Reshaping an antibody against a SpoOB helical domain

A threonine sits midway along a helical patch of the target, with a pair of aspartates in the turns just before it. Its side chain offers both a methyl group for packing and a hydroxyl for hydrogen bonding. The target is a SpoOB alpha-helical domain-containing protein from Thermoanaerobacterium, and the binder is an antibody Fv. All structures and outcomes here are computed predictions, not experimental measurements.

Target sequence: MTKNDEEYLIEYINLKRHEYINDLQVLLGYAQLGKTDKIFEYIQKVIDKSNDERTVFNSGMDNIMKYIKNKIEDN

Starting design: VH: QVQLVESGGGLVQPGGSLRLSCAASGFTFSKYSMSWVRQAPGKGLEWVSAILKGVGIEYYADSVKGRFTISRDNSKNTLYLQMNSLRAEDTAVYYCARSNGFRLYPYSLGVWGQGTLVTVSS VL: QSALTQPASVSGSPGQSITISCTGTSSDVGGYNYVSWYQQHPGKAPKLMIYGVKPASSGVSNRFSGSKSGNTASLTISGLQAGDEADYYCSSYDSTNNLLVFGTGTKVEIK

Structure prediction before any mutation:
Amino acid sequence: MTKNDEEYLIEYINLKRHEYINDLQVLLGYAQLGKTDKIFEYIQKVIDKSNDERTVFNSGMDNIMKYIKNKIEDN
Amino acid sequence: QVQLVESGGGLVQPGGSLRLSCAASGFTFSKYSMSWVRQAPGKGLEWVSAILKGVGIEYYADSVKGRFTISRDNSKNTLYLQMNSLRAEDTAVYYCARSNGFRLYPYSLGVWGQGTLVTVSS
Amino acid sequence: QSALTQPASVSGSPGQSITISCTGTSSDVGGYNYVSWYQQHPGKAPKLMIYGVKPASSGVSNRFSGSKSGNTASLTISGLQAGDEADYYCSSYDSTNNLLVFGTGTKVEIK
Repeated sequence: MTKNDEEYLIEYINLKRHEYINDLQVLLGYAQLGKTDKIFEYIQKVIDKSNDERTVFNSGMDNIMKYIKNKIEDN
Repeated sequence: QVQLVESGGGLVQPGGSLRLSCAASGFTFSKYSMSWVRQAPGKGLEWVSAILKGVGIEYYADSVKGRFTISRDNSKNTLYLQMNSLRAEDTAVYYCARSNGFRLYPYSLGVWGQGTLVTVSS
Repeated sequence: QSALTQPASVSGSPGQSITISCTGTSSDVGGYNYVSWYQQHPGKAPKLMIYGVKPASSGVSNRFSGSKSGNTASLTISGLQAGDEADYYCSSYDSTNNLLVFGTGTKVEIK
């Protein structure tokens, strides 16, 4: 039995929630160490990743599902 | 040397077809998203199409959608543009371009070929 | 379809600074993406000069810089030199149409 699209979408949401928390924890770590340049660099990386995904999510469901399935299966 | 070389341009009648090729060398082709950009004689730059690295999601300008097909063969380090149902307004120099850096979408184009001329003439 | 708006030409004397504008909309220049700037000499392919604020590579002079505010981006060339005489194009990702948009182009003339 293969995973359906709804199951892939739920897994992707959970992956993104995990990544969000991890990103905040990295930023908190840099803030606690006083590493301002690292904070700036990391925020920019997160923004760029989000903007890249927007290009896919603006391109229709078929492309969205290709991307999501590839991202989940590469994990 | 990082290099892109286009070929396959020429003279074609309206309604005809051409296939452009872009040979890449000097870098790991599969790690970069790629674009085609065209420039009509005496005019500005117009984005035509892009293909993303990885799963190969394709994007097209409205003016070419349904007529042009972008593709890549990572084993041959080659980007392609299949152009069907050509029109006079498709007359241009066609440039192959590589993304600047490893971003998924090719927002900026850091490496360009010298272009190949496509002339569509009745 | 809708190209970003640039002035047709800008001129300056050697050693002066000039600024080229690039106006779009909130879905492109005004969005979250970097604006890029390309230089094109006659008969040559475009060369990426700027993405965002700084030169795109160490092979591009720091006399070139970019900025943006609202829906308008700017390219500044300081210390104008003869080799800067060329056509300049901005570009931005358009999130509404999911494509790159180029500007109309600006000819820089050294007088």

Numbering is sequential along each chain, not by an antibody scheme. Binder residues carry VH or VL, and unprefixed residues, such as that threonine, T55, belong to the target. Each trial is compared with the reference, the best design so far.

Trial 1 makes VH L52->S + VH Y107->F + VL S95->G. The leucine grazes V56, the tyrosine rests on T55 and hydrogen-bonds to N51 and D52, and the serine's backbone bonds to N58. The variant ranks better and becomes the reference. VH F107 keeps the T55 packing without the hydrogen bonds, while the other new residues make little contact. VL Y32 gains R54, and VL Y34 trades its bond to Q44 for bonds to D48 and N51. The lost hydroxyl seems dispensable, but no single change can take the credit.

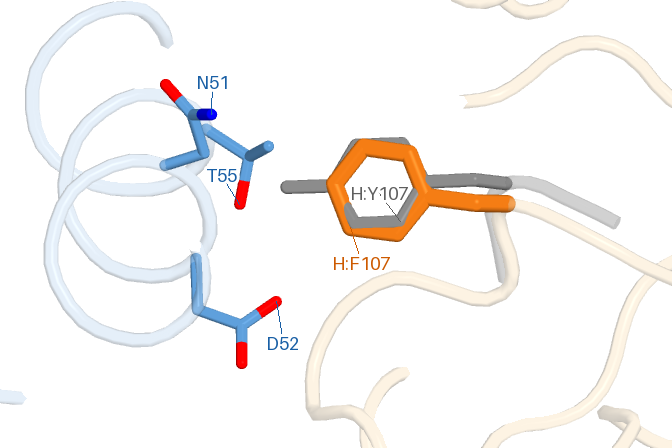
VH Y107->F beside N51, D52 and T55, with the old side chain gray, the new one orange and target residues blue. Each close-up shows one of several predicted models, with close polar atoms joined by dashes; the discussion ignores those that don't recur across predictions.

Trial 2 tries VL Y93->R, replacing a CDR-L3 ring that lies against T55. Computed binding goes down sharply, and the reference stays. The variant cannot be placed reliably on the target. A flexible, charged side chain is probably a poor substitute for a ring beside the threonine's methyl group.

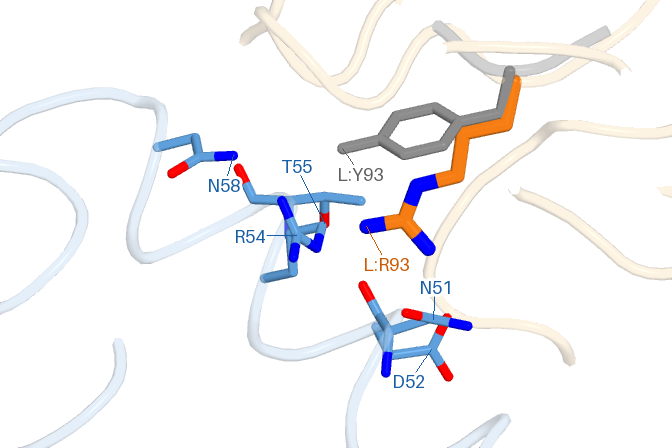
VL Y93->R, overlaid on the reference pose, near target N51, D52, R54, T55 and N58.

Trial 3, VH Y105->M, replaces another ring touching T55, this time in CDR-H3. The change is predicted to impair binding and is dropped. Methionine reaches both D52 and T55, but neighbouring VH L104 loses Y67. A rigid ring may help hold this loop in shape.

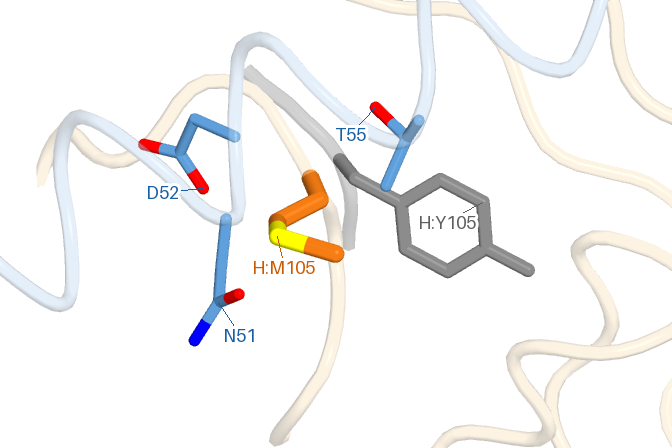
VH Y105->M with target N51, D52 and T55.

Trial 4 makes VH L104->F, where the leucine sits against D52 and Y67. Computed binding goes up, and the change is carried forward. Phenylalanine keeps both contacts and adds V56, so its larger nonpolar surface likely fills the space by V56 and Y67 more completely.

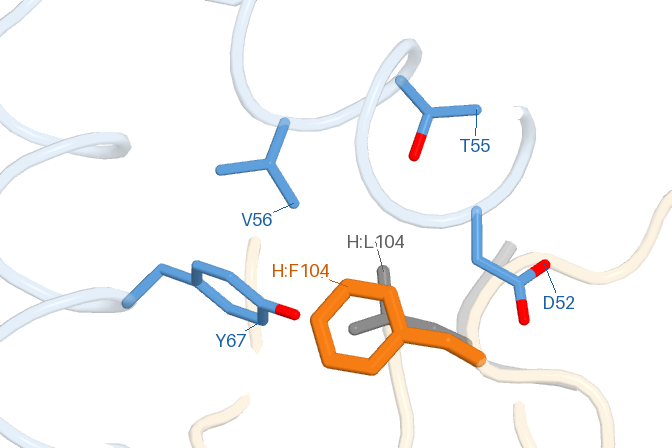
VH L104->F among target D52, T55, V56 and Y67.

Trial 5 tests VL N97->S at a CDR-L3 position with no lasting target contact. The ranking is about the same, so the reference stands. Serine makes no stable contact either, which probably explains the indifference.

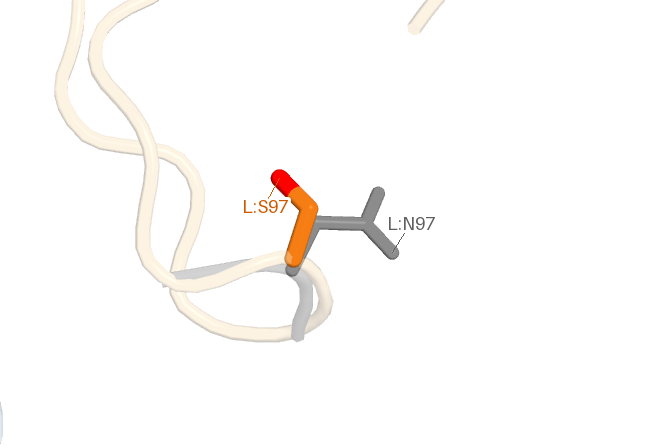
VL N97->S, with no target residue close enough to draw.

Trial 6 combines VH I57->R + VH E58->R + VL Y93->L. The isoleucine touches N63 and K66, the glutamate brushes N63, and the tyrosine meets T55. This is a far poorer predicted binder and is set aside. No dependable pose emerges. Added positive charge near K66 may be unfavourable, but the variant also loses the ring whose replacement was costly in trial 2, so the causes cannot be separated.

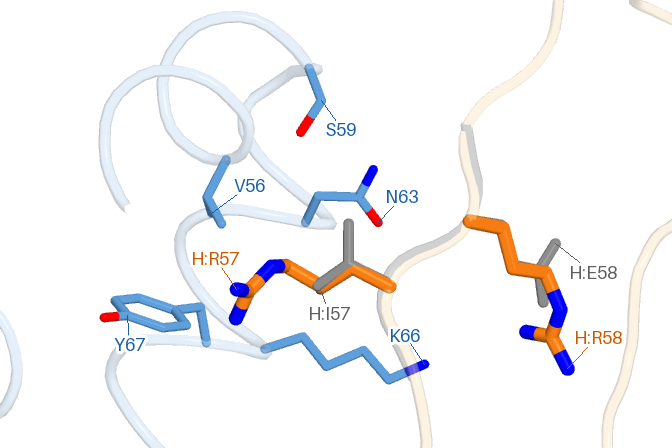
VH I57->R + VH E58->R, overlaid on the reference pose, near target V56, S59, N63, K66 and Y67.

Trial 7 makes VH Y105->F + VL L99->G. The tyrosine leans on T55, while the leucine has no regular target partner. The pair is superior by the score, and both changes enter the reference. VH F105 still meets T55, VL G99 stays out of contact, and a backbone hydrogen bond from VL G95 to N58 is lost. These contacts do not explain the gain. Set beside trial 3, the result suggests that VH position 105 suits a ring and can spare the hydroxyl.

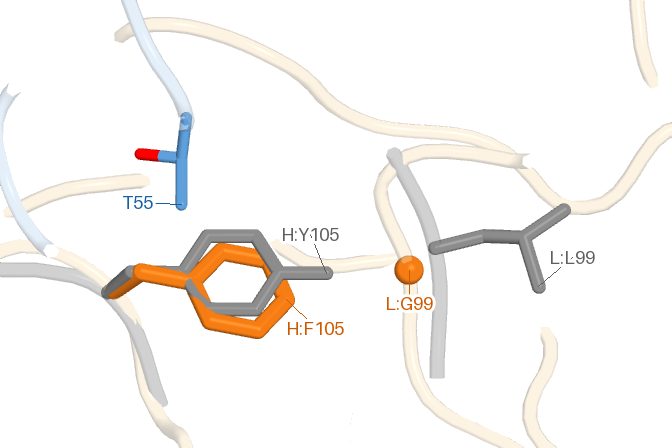
VH Y105->F + VL L99->G with target T55.

Trial 8 introduces VH R103->H + VL Y32->L + VL N98->K. The arginine forms salt bridges with D48 and D52, the tyrosine lies along R54, and the asparagine bonds to the T55 backbone while touching N58. The variant ranks far worse and is discarded. Histidine still contacts both aspartates but forms no salt bridge, while the leucine's backbone bonds to N51 and the lysine bonds to the N58 backbone. Lost charge pairing is a plausible cause, though the VL changes may contribute.

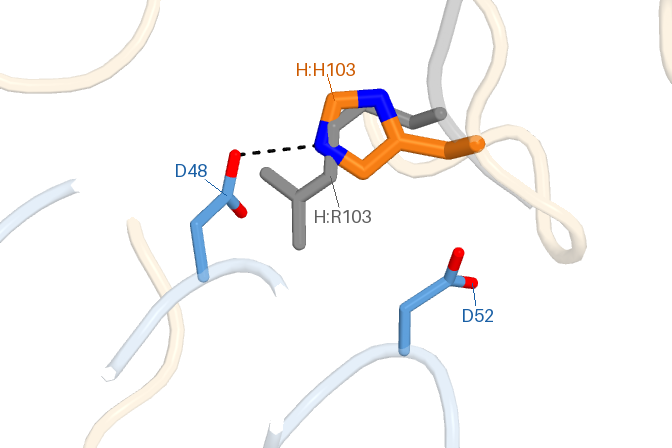
VH R103->H beside target D48 and D52.

Trial 9, VH I57->M, alters a CDR-H2 residue that now rests on N63. Computed binding drops steeply, so isoleucine stays. The modelled complex is too uncertain to read contacts from. Since methionine is also nonpolar, the compact, branched shape of isoleucine may be what matters.

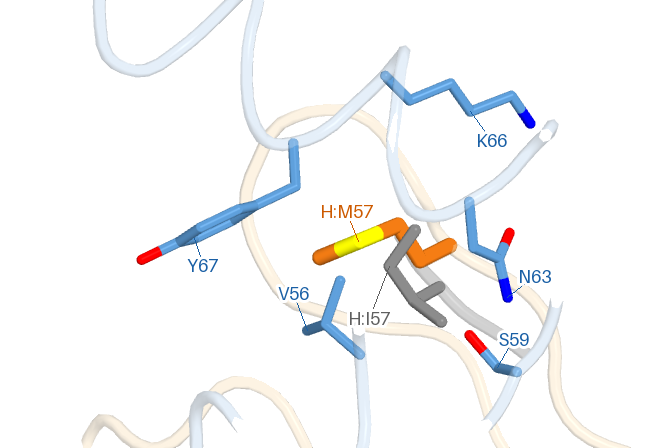
VH I57->M near target V56, S59, N63, K66 and Y67.

Trial 10 makes VH F107->N + VL G95->Q. The ring spans N51, D52 and T55, and the glycine only skims N58. The result is markedly inferior by the score, and neither change is kept. Asparagine just brushes D48, and although glutamine bonds to R54, VH F104 loses D52 and VL Y32 loses R54. The new hydrogen bond apparently cannot repay the lost packing.

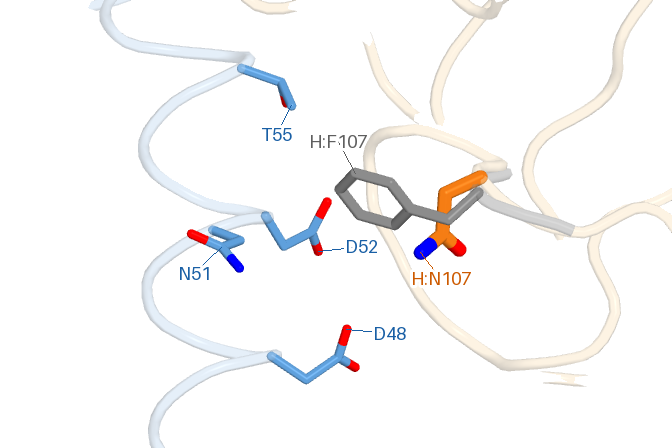
VH F107->N with target D48, N51, D52 and T55.

Trial 11 tries VL Y32->R on the CDR-L1 ring that lies against R54. Predicted binding is essentially unchanged, and the reference holds. The arginine's backbone bonds to R54, and VL N33 and VL Y93 also engage that residue, but VL Y34 gives up its bonds to D48 and N51. Gains and losses seem to cancel.

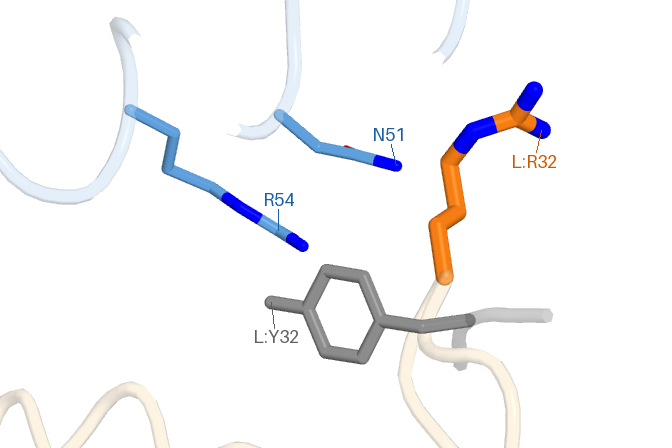
VL Y32->R beside target N51 and R54.

Trial 12 makes VH I57->D at the contact with N63. It is predicted to impair binding severely and is not adopted. The variant finds no convincing placement. Aspartate might in principle pair with nearby K66, but the result fits the inference from methionine that this spot favors the shape of isoleucine.

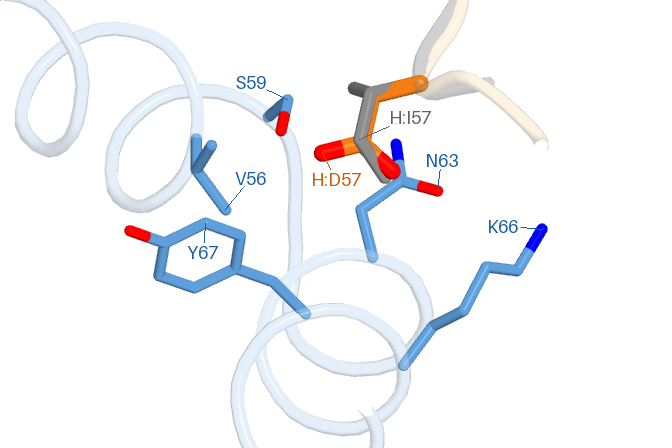
VH I57->D, overlaid on the reference pose, near target V56, S59, N63, K66 and Y67.

Trial 13 pairs VH N100->H + VL N98->S. The VH asparagine has no persistent target contact, while the VL asparagine bonds to the T55 backbone and touches T55 and N58. The variant ranks about level with the reference, which is retained. Histidine stays out of contact, and serine preserves the backbone bond while touching N58 and S59. CDR-H2 gains contacts with N63, K66 and Y67, perhaps offset by packing lost elsewhere at N51 and D48.

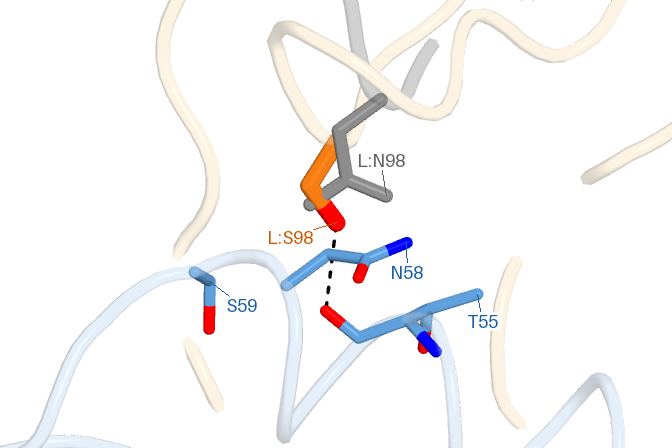
VL N98->S with target T55, N58 and S59.

Trial 14 tests VH V55->S + VH R103->Y. The valine sits against K66 and N70, and the arginine pairs with D48 and D52. The design is a much poorer predicted binder and is left behind. Serine scarcely reaches K66, and tyrosine touches both aspartates and bonds to D48 but carries no charge. Lost packing, lost salt bridges or both could be responsible.

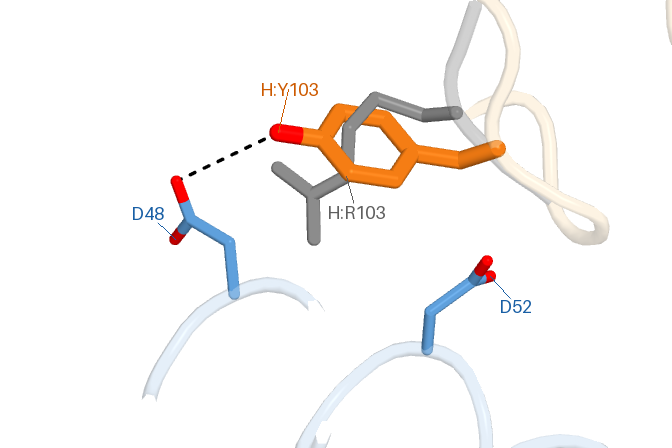
VH R103->Y beside target D48 and D52.

Trial 15, VH R103->G, removes only the side chain that bridges D48 and D52. Computed binding falls a long way, and arginine is retained. Glycine makes just a glancing contact with D52, and VH F104 loses V56. This isolates the importance of the arginine. Glycine may also loosen the loop, but missing salt bridges are common to every replacement tried here.

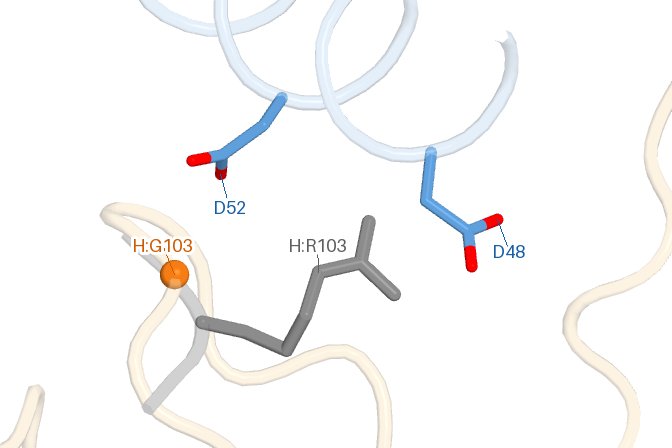
VH R103->G beside target D48 and D52.

Trial 16 makes VL N98->S alone, replacing the asparagine that holds the T55 backbone and touches N58. It is neither superior nor inferior by the score, and the reference remains. As in trial 13, serine keeps the backbone bond and adds S59, CDR-H2 gains contacts, and VL Y34 stops packing against D48. Either small polar residue seems able to do this job.

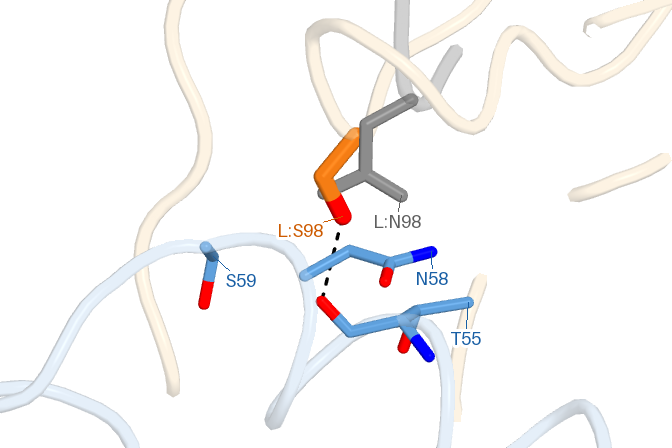
VL N98->S near target T55, N58 and S59.

The best design overall comes from trial 7 and ranks far better than the start, with a confidently predicted interface. It carries VH L52->S + VH L104->F + VH Y105->F + VH Y107->F + VL S95->G + VL L99->G.

Final design: VH: QVQLVESGGGLVQPGGSLRLSCAASGFTFSKYSMSWVRQAPGKGLEWVSAISKGVGIEYYADSVKGRFTISRDNSKNTLYLQMNSLRAEDTAVYYCARSNGFRFFPFSLGVWGQGTLVTVSS VL: QSALTQPASVSGSPGQSITISCTGTSSDVGGYNYVSWYQQHPGKAPKLMIYGVKPASSGVSNRFSGSKSGNTASLTISGLQAGDEADYYCSSYDGTNNGLVFGTGTKVEIK

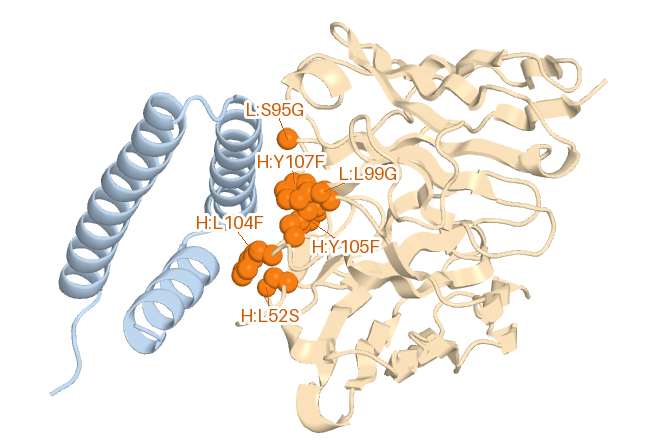
The whole final complex, with the target pale blue, the binder pale orange and side chains that differ from the start as orange spheres.

Against this target, the predictions favor aromatic packing around T55 and a positive charge facing D48 and D52. VL Y93, VH F105 and VH F107 supply the rings, and the VH pair needs no hydroxyls. VH R103 supplies the charge. Next to it, VH F104 is preferred over leucine at V56 and Y67, the only gain traced to a single change. The branched VH I57 is favored beside N63. Around this core, VL Y34 bonds to D48 and N51, VH V55 covers K66 and N70, and asparagine or serine at VL position 98 holds the T55 backbone.

The predictions disfavor removing the charge at VH position 103, exchanging the central rings for flexible or small polar side chains, and putting methionine or a charged residue at VH position 57. VL positions 32 and 97 tolerate arginine and serine respectively, without benefit. Extra contacts at the edges do not by themselves raise predicted binding, so the rings, the salt bridges and the isoleucine come first.